Substitutions in a minibinder against a Hymenobacter STAS domain protein

The starting design is an 81-residue minibinder that rests its strands against a STAS domain-containing protein from Hymenobacter. All structures and binding effects described here are computed, not measured.

Target sequence: MEIQREILPESYLLILTDEENSLLDQETLALALRSAVRSGKPSIWVDCSQLHRLPAPTISLLVGYYRRLQQRNVQLVLCHLDDSLQHAFSQTSAATQVPVVPTLLDADLYCHAHLAGAPRASA

Starting design: MEIEVDPNGKAIVKRKGYVYRVKPLPLDDGKYLLVMEPVPLDRRRIRRRSRRSQLVRIERPTPELIKAGARAYIEEFEREQ

Co-folded model of the target and the binder:
């Protein structure tokens, strides 16, 4: 239902929230992802710690953005997936290409290890 | 407890089966996001339903603020165990 945003110098953090009996709104997620892309940040972090479910349409949306962002050398990294969310996420072979790390600080480490060659850092 | 903060504001605290990682991340608005995370030493304990990271906005990453935030976080986390 809600998406919190935190803007870092080289990263755009999205914190996804749903409720036990409802799903994260797909239109809301799509708008948040579009805003993250328009920010020009070289990496986007998606924190799933507040999610109870990861439905197939949400996975498809994330995979679609991952593929487009990969072409632009923009990182998309998911973190804080518990066992049930990880299981849901890995049900499609395309989703297995999306980087998943355990925690938010691991996303920070992951993106620093992969940021070399990002032309957006010109300033 | 004693908490050592390095020159970059990072701290690592090992206690009671966990490694607590503490790091301030700069925000574009000039403030900081203090990230505090518990990492269990036993990977099998990850299945406990808790991976309770805490994120706190702070004005500046002073050692005093970081130590105080980390201490409060760790004490609360340990109380809930």
């Amino acid at each position: 239902m809600e998406i919190q945003r935190e803007i870092l110098p080289e990263s755009y953090l999205l914190i996804l929230t749903d409720e036990e009996n409802s799903l994260l709104d797909q239109e809301t997620l799509a708008l948040a992802l579009r805003s993250a892309v328009r920010s020009g940040k070289p990496s986007i972090w998606v924190d799933c710690s507040q999610l109870h479910r990861l439905p197939a349409p949400t996975i498809s949306l994330l995979v679609g953005y991952y593929r487009r962002l990969q072409q632009r050398n923009v990182q998309l990294v998911l973190c804080h997936l518990d066992d049930s969310l990880q299981h849901a996420f890995s049900q499609t072979s395309a989703a297995t290409q999306v980087p998943v790390v355990p925690t938010l600080l691991d996303a920070d480490l992951y993106c620093h290890a992969h940021l070399a060659g990002a032309p957006r850092a010109s300033a | 407890m004693e908490i050592e903060v390095d020159p970059n504001g990072k701290a690592i605290v090992k206690r009671k089966g966990y490694v607590y990682r503490v790091k301030p991340l700069p925000l574009d608005d000039g403030k900081y996001l203090l990230v505090m995370e518990p990492v269990p030493l036993d990977r099998r304990r990850i299945r406990r339903r808790s991976r309770r990271s805490q994120l706190v906005r702070i004005e500046r990453p002073t050692p005093e603020l970081i130590k105080a935030g980390a201490r409060a976080y760790i004490e609360e986390f340990e109380r809930e165990q």

Binder Leu25, Leu27, Val35 and Leu55 cover a hydrophobic surface formed by target Leu8, Trp45, Leu104 and Leu105. Around it, binder Arg21, Lys23, Asp28 and Arg57 form salt bridges with target Asp106, Asp108, Lys41 and Glu6, respectively. Each variant is made from and compared with the reference, the best design so far, which is initially the starting design.

1. What do L25I and P26E do in the binder's second strand? Prediction: The modelled interface deteriorates. Ile25 still touches target Leu8 and Leu105 but loses Trp45, while Glu26 only grazes target Pro9, against which the proline rests. Looser packing is the likely cost, and neither substitution is kept.

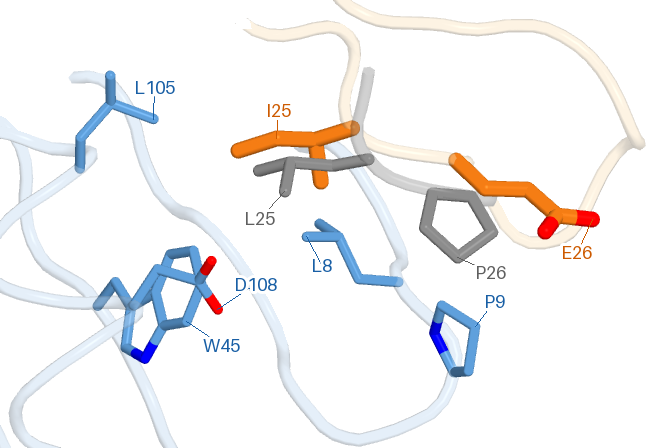
L25I and P26E near target Leu8, Pro9, Trp45 and Leu105, with old side chains in gray, new ones in orange and target residues in blue. These views use one predicted model apiece and draw its polar contacts as dashes; a bond that most other predictions lack is treated as absent in the text.

2. How does V35W, in the third strand, fare? Prediction: The variant is predicted to bind far worse. Val35 fits against target Leu104 and Leu105, whereas with tryptophan the binder cannot be placed reliably. The large ring probably lacks room here.

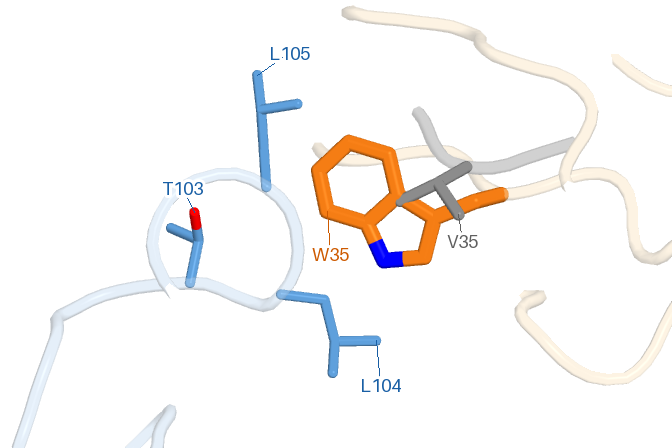
V35W beside target Thr103, Leu104 and Leu105.

3. What follows from D28L in a loop and R57A in the fourth strand? Prediction: Predicted affinity decreases sharply, and no dependable binding geometry emerges. The substitutions remove the charges that pair with target Lys41 and Glu6, but their separate costs cannot be told apart.

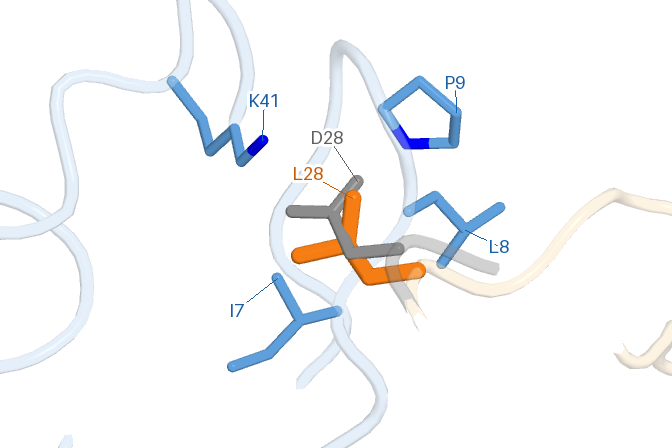
D28L with target Ile7, Leu8, Pro9 and Lys41.

4. What about K23E and E37F, in the second and third strands? Prediction: The predicted effect is negative. Glu23 loses the lysine's salt bridge to target Asp108 and may repel it. Phe37 touches target His80, Thr103 and Leu105, but cannot reproduce the glutamate's hydrogen bonds to Thr103 and the backbone of Leu104 and Leu105.

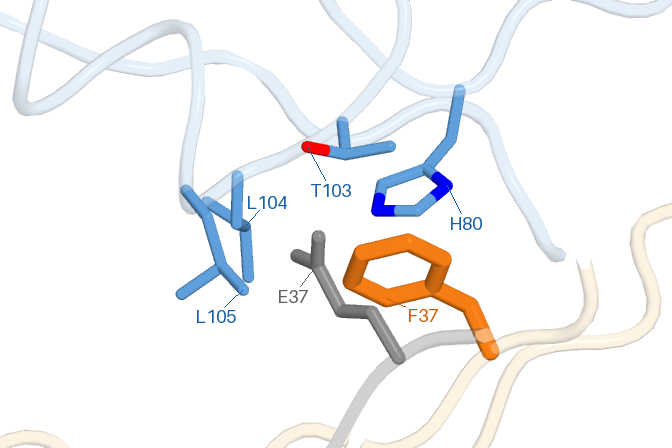
E37F among target His80, Thr103, Leu104 and Leu105.

5. How does the second strand respond to R21I and K23R? Prediction: Predicted affinity is lower. Ile21 trades the arginine's hydrogen bond to target Thr103 and salt bridge to Asp106 for contact with Leu105. Arg23, though still positive, fails to pair with target Asp108. A new hydrogen bond from binder Glu37 to target His80 apparently does not compensate.

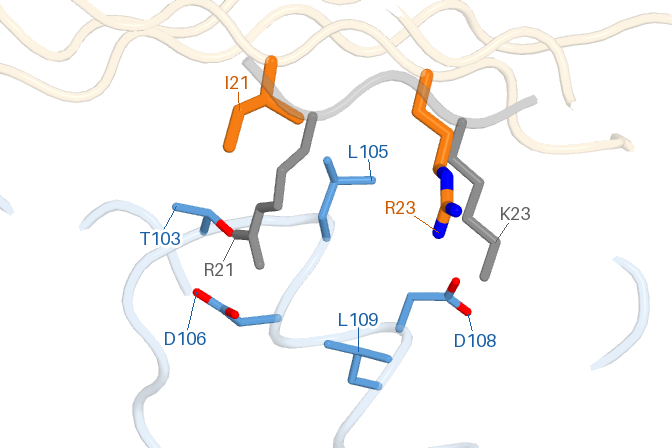
R21I and K23R near target Thr103, Leu105, Asp106 and Asp108.

6. What happens with L27S in the second strand and E37K in the third? Prediction: This variant is predicted to bind worse. Ser27 exchanges packing against target Leu8 for a hydrogen bond to Glu6. Lys37 pairs with target Asp106 but gives up the glutamate's hydrogen bonds, and binder Leu25, Asp28 and Leu33 also lose contacts, suggesting a wider disturbance.

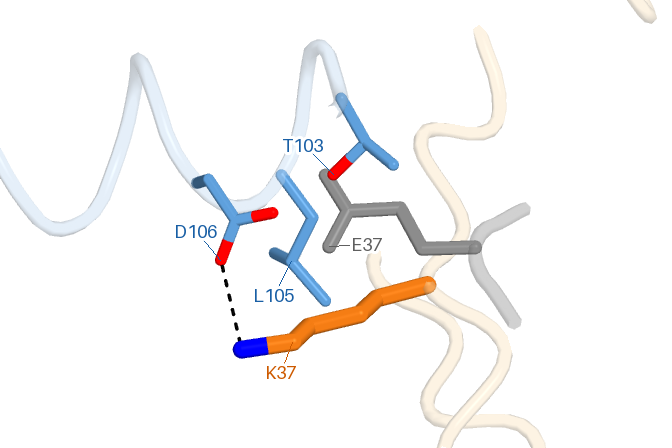
E37K near target Thr103, Leu105 and Asp106, with the old binder laid onto the new pose.

7. What is the effect of L27A with L33S, on neighbouring strands? Prediction: The modelled interface deteriorates severely, leaving the binder's position uncertain. The original leucines lean against target Leu8 and Glu6, and the short replacements probably leave that surface poorly covered.

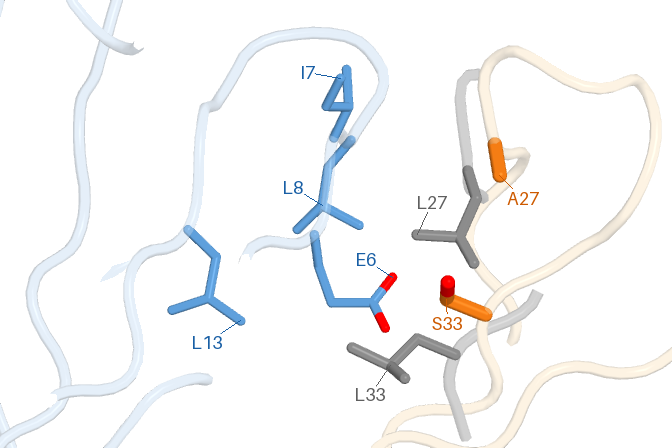
L27A and L33S with target Glu6, Ile7, Leu8 and Leu13.

8. Where do R21N and P26Y, both in the second strand, lead? Prediction: Predicted affinity is about unchanged, and the reference stays. Asn21 loses the arginine's links to target Thr103 and Asp106, while Tyr26 preserves contact with target Pro9. Binder Leu25 loses some packing as Arg51 and Arg57 gain some, so the changes may cancel.

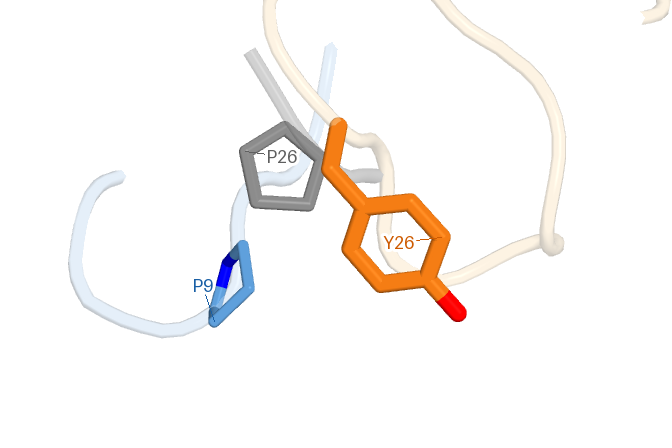
P26Y beside target Pro9.

9. How do D28S and R57Q fare together? Prediction: The predicted effect is strongly negative, and the new contacts cannot be established. Both replacements are polar but neutral, so neither can form the original salt bridges to target Lys41 and Glu6. Either substitution could be responsible.

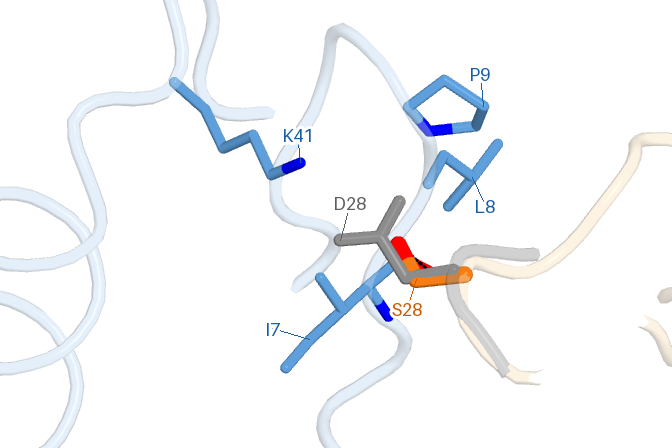
D28S near target Ile7, Leu8, Pro9 and Lys41.

10. What do K23N and R57K bring? Prediction: Predicted affinity decreases. Lys57 maintains the salt bridge to target Glu6, while Asn23 still touches target Leu105 but loses Asp108. That missing charge pair is a plausible cause, though it is not tested alone.

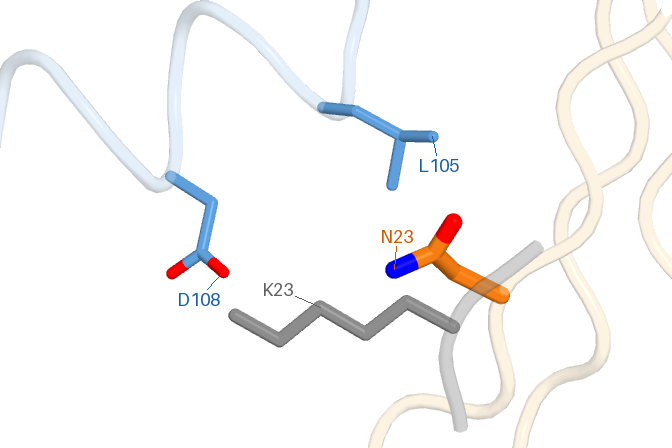
K23N with target Leu105 and Asp108.

11. What if D28Q accompanies E37N? Prediction: Predicted affinity is much lower, with no trustworthy placement of the binder. Gln28 lacks the charge that pairs with target Lys41, and Asn37 may be too short to reach target Thr103 and the adjacent backbone as glutamate does.

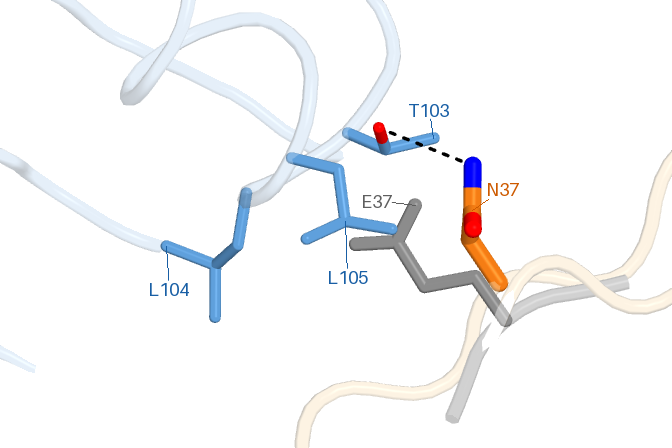
E37N near target Thr103, Leu104 and Leu105.

12. What comes of R48M in a loop and G69L in the binder's first helix? Prediction: The variant is predicted to bind better and becomes the reference. Neither original residue has a steady target contact; Met48 merely brushes target Asp82, and Leu69 makes no lasting contact. The contacts do not explain the gain.

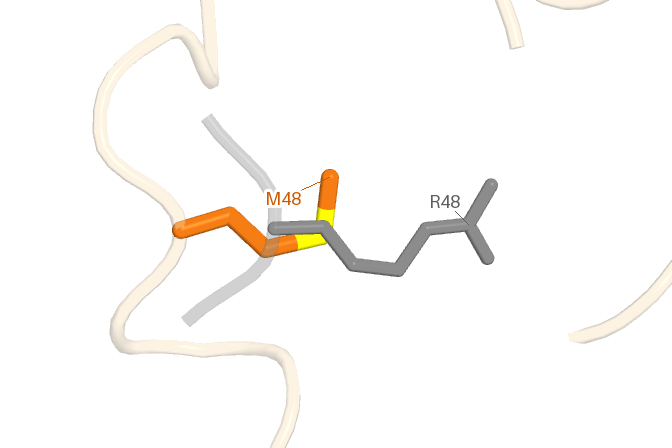
R48M, with no target residue near enough to be drawn.

13. How do D28I in the loop and L55R in the fourth strand affect binding? Prediction: Predicted affinity increases, and both are carried forward. Ile28 keeps the backbone hydrogen bond to target Ile7 and, in place of the Lys41 salt bridge, extends its packing to Leu8 and Pro9. Arg55 retains the leucine's contact with target Leu104 while touching Ile15, pairing with Asp47 and hydrogen bonding to Ser49. Either could drive the gain. Binder Asp28 is evidently dispensable here, which suggests that the partner substitutions at 57 and 37 matter in variants 3, 9 and 11.

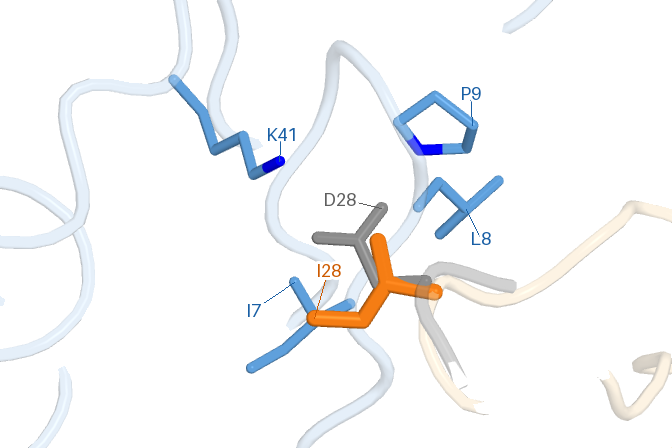
D28I beside target Ile7, Leu8, Pro9 and Lys41.

14. What about the loop substitutions I46L and R49K? Prediction: The predicted effect is roughly neutral, and neither is kept. Leu46 gains contact with target Pro102, and Lys49 adds a salt bridge to target Asp82, which the arginine already touches. These extra contacts bring no clear benefit.

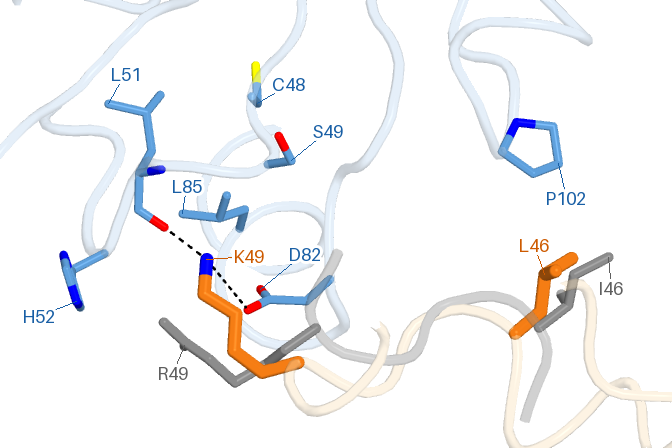
I46L and R49K with target residues including His52, Asp82 and Pro102.

15. What does R21L do on its own? Prediction: The modelled interface deteriorates. Leu21 only skims target Leu105 and cannot replace the arginine's bonds to Thr103 and Asp106; binder Leu25 also loses touch with target Leu105. Arginine appears useful here, although variant 8 suggests that its loss can be tolerated or offset.

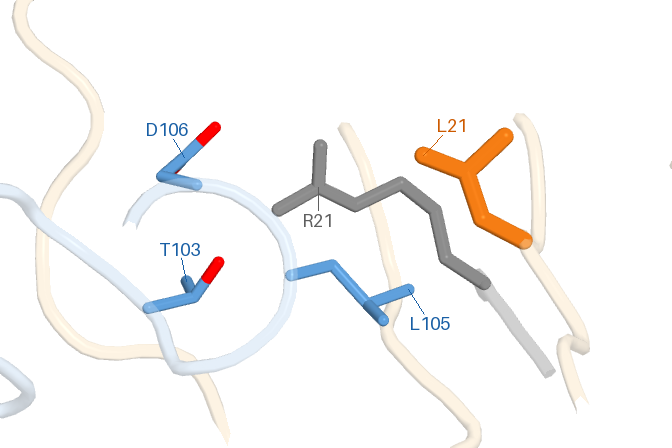
R21L near target Thr103, Leu105 and Asp106.

16. How does the loop substitution S53Y fare? Prediction: Predicted affinity is higher, and Tyr53 joins the reference. The serine has only marginal contact with target His80 at this stage, whereas tyrosine lies against Asp47, Ser49, His80 and Leu104 and hydrogen bonds to Asp47. Binder Arg55 shifts from target Asp47 and Ser49 to Gln4, and binder Glu37 loses its bond to the backbone of target Leu104. A ring with a polar tip seems to suit this mixed surface well enough to outweigh those losses.

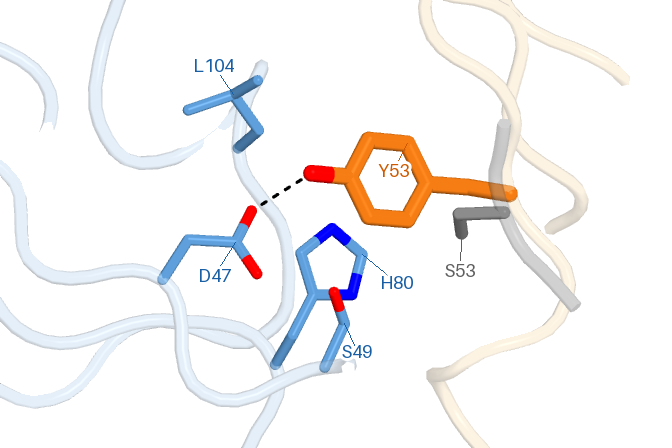
S53Y among target Asp47, Ser49, His80 and Leu104.

17. What results from L25P in the second strand and S50A in a loop? Prediction: The variant is predicted to bind much worse, and its placement is unresolved. In the reference, Leu25 meets target Leu8 and Leu105, while Ser50 touches target His80 and bonds to it through the backbone. Proline may disrupt the strand, though the alanine could also contribute.

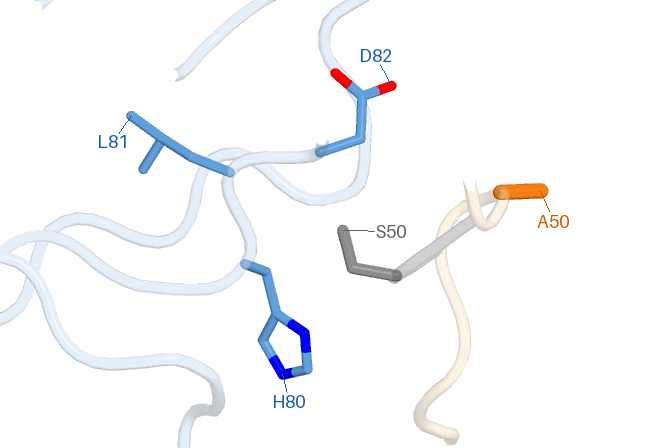
S50A near target His80, Leu81 and Asp82, with the variant laid onto the earlier design's pose.

The best design overall is variant 16, which carries D28I, R48M, S53Y, L55R and G69L. It is predicted to bind far better than the starting design, with a confidently modelled interface.

Final design: MEIEVDPNGKAIVKRKGYVYRVKPLPLIDGKYLLVMEPVPLDRRRIRMRSRRYQRVRIERPTPELIKALARAYIEEFEREQ

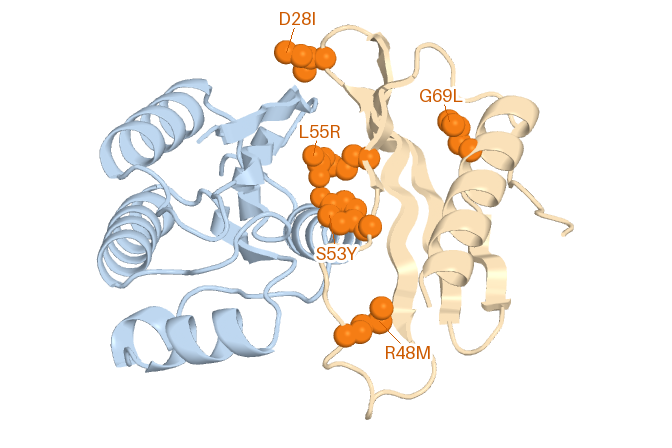
The final complex, with the target in pale blue, the binder in pale orange and side chains that differ from the start as orange spheres.

The predictions favor a hydrophobic centre, with binder Leu25, Leu27 and a compact Val35 covering target Leu8, Leu104 and Leu105. Binder Ile28 extends that surface along target Ile7 to Pro9 while keeping a backbone hydrogen bond. Around this centre, they favor positive side chains at binder positions 21, 23 and 57, facing target Asp106, Asp108 and Glu6, and a glutamate at 37 to accept hydrogen bonds from target Thr103 and the nearby backbone.

Tyrosine at binder position 53, filling the patch around target Asp47 and His80, is the only predicted gain traced to a single substitution. The long, polar Arg55 suits the adjoining surface, but its benefit is not separated from that of Ile28. The predictions argue against a bulky ring at 35 and leucine at 21 and, on the evidence of paired substitutions, against proline at 25, shrinking both 27 and 33, or giving up the native charges at 23, 37 and 57.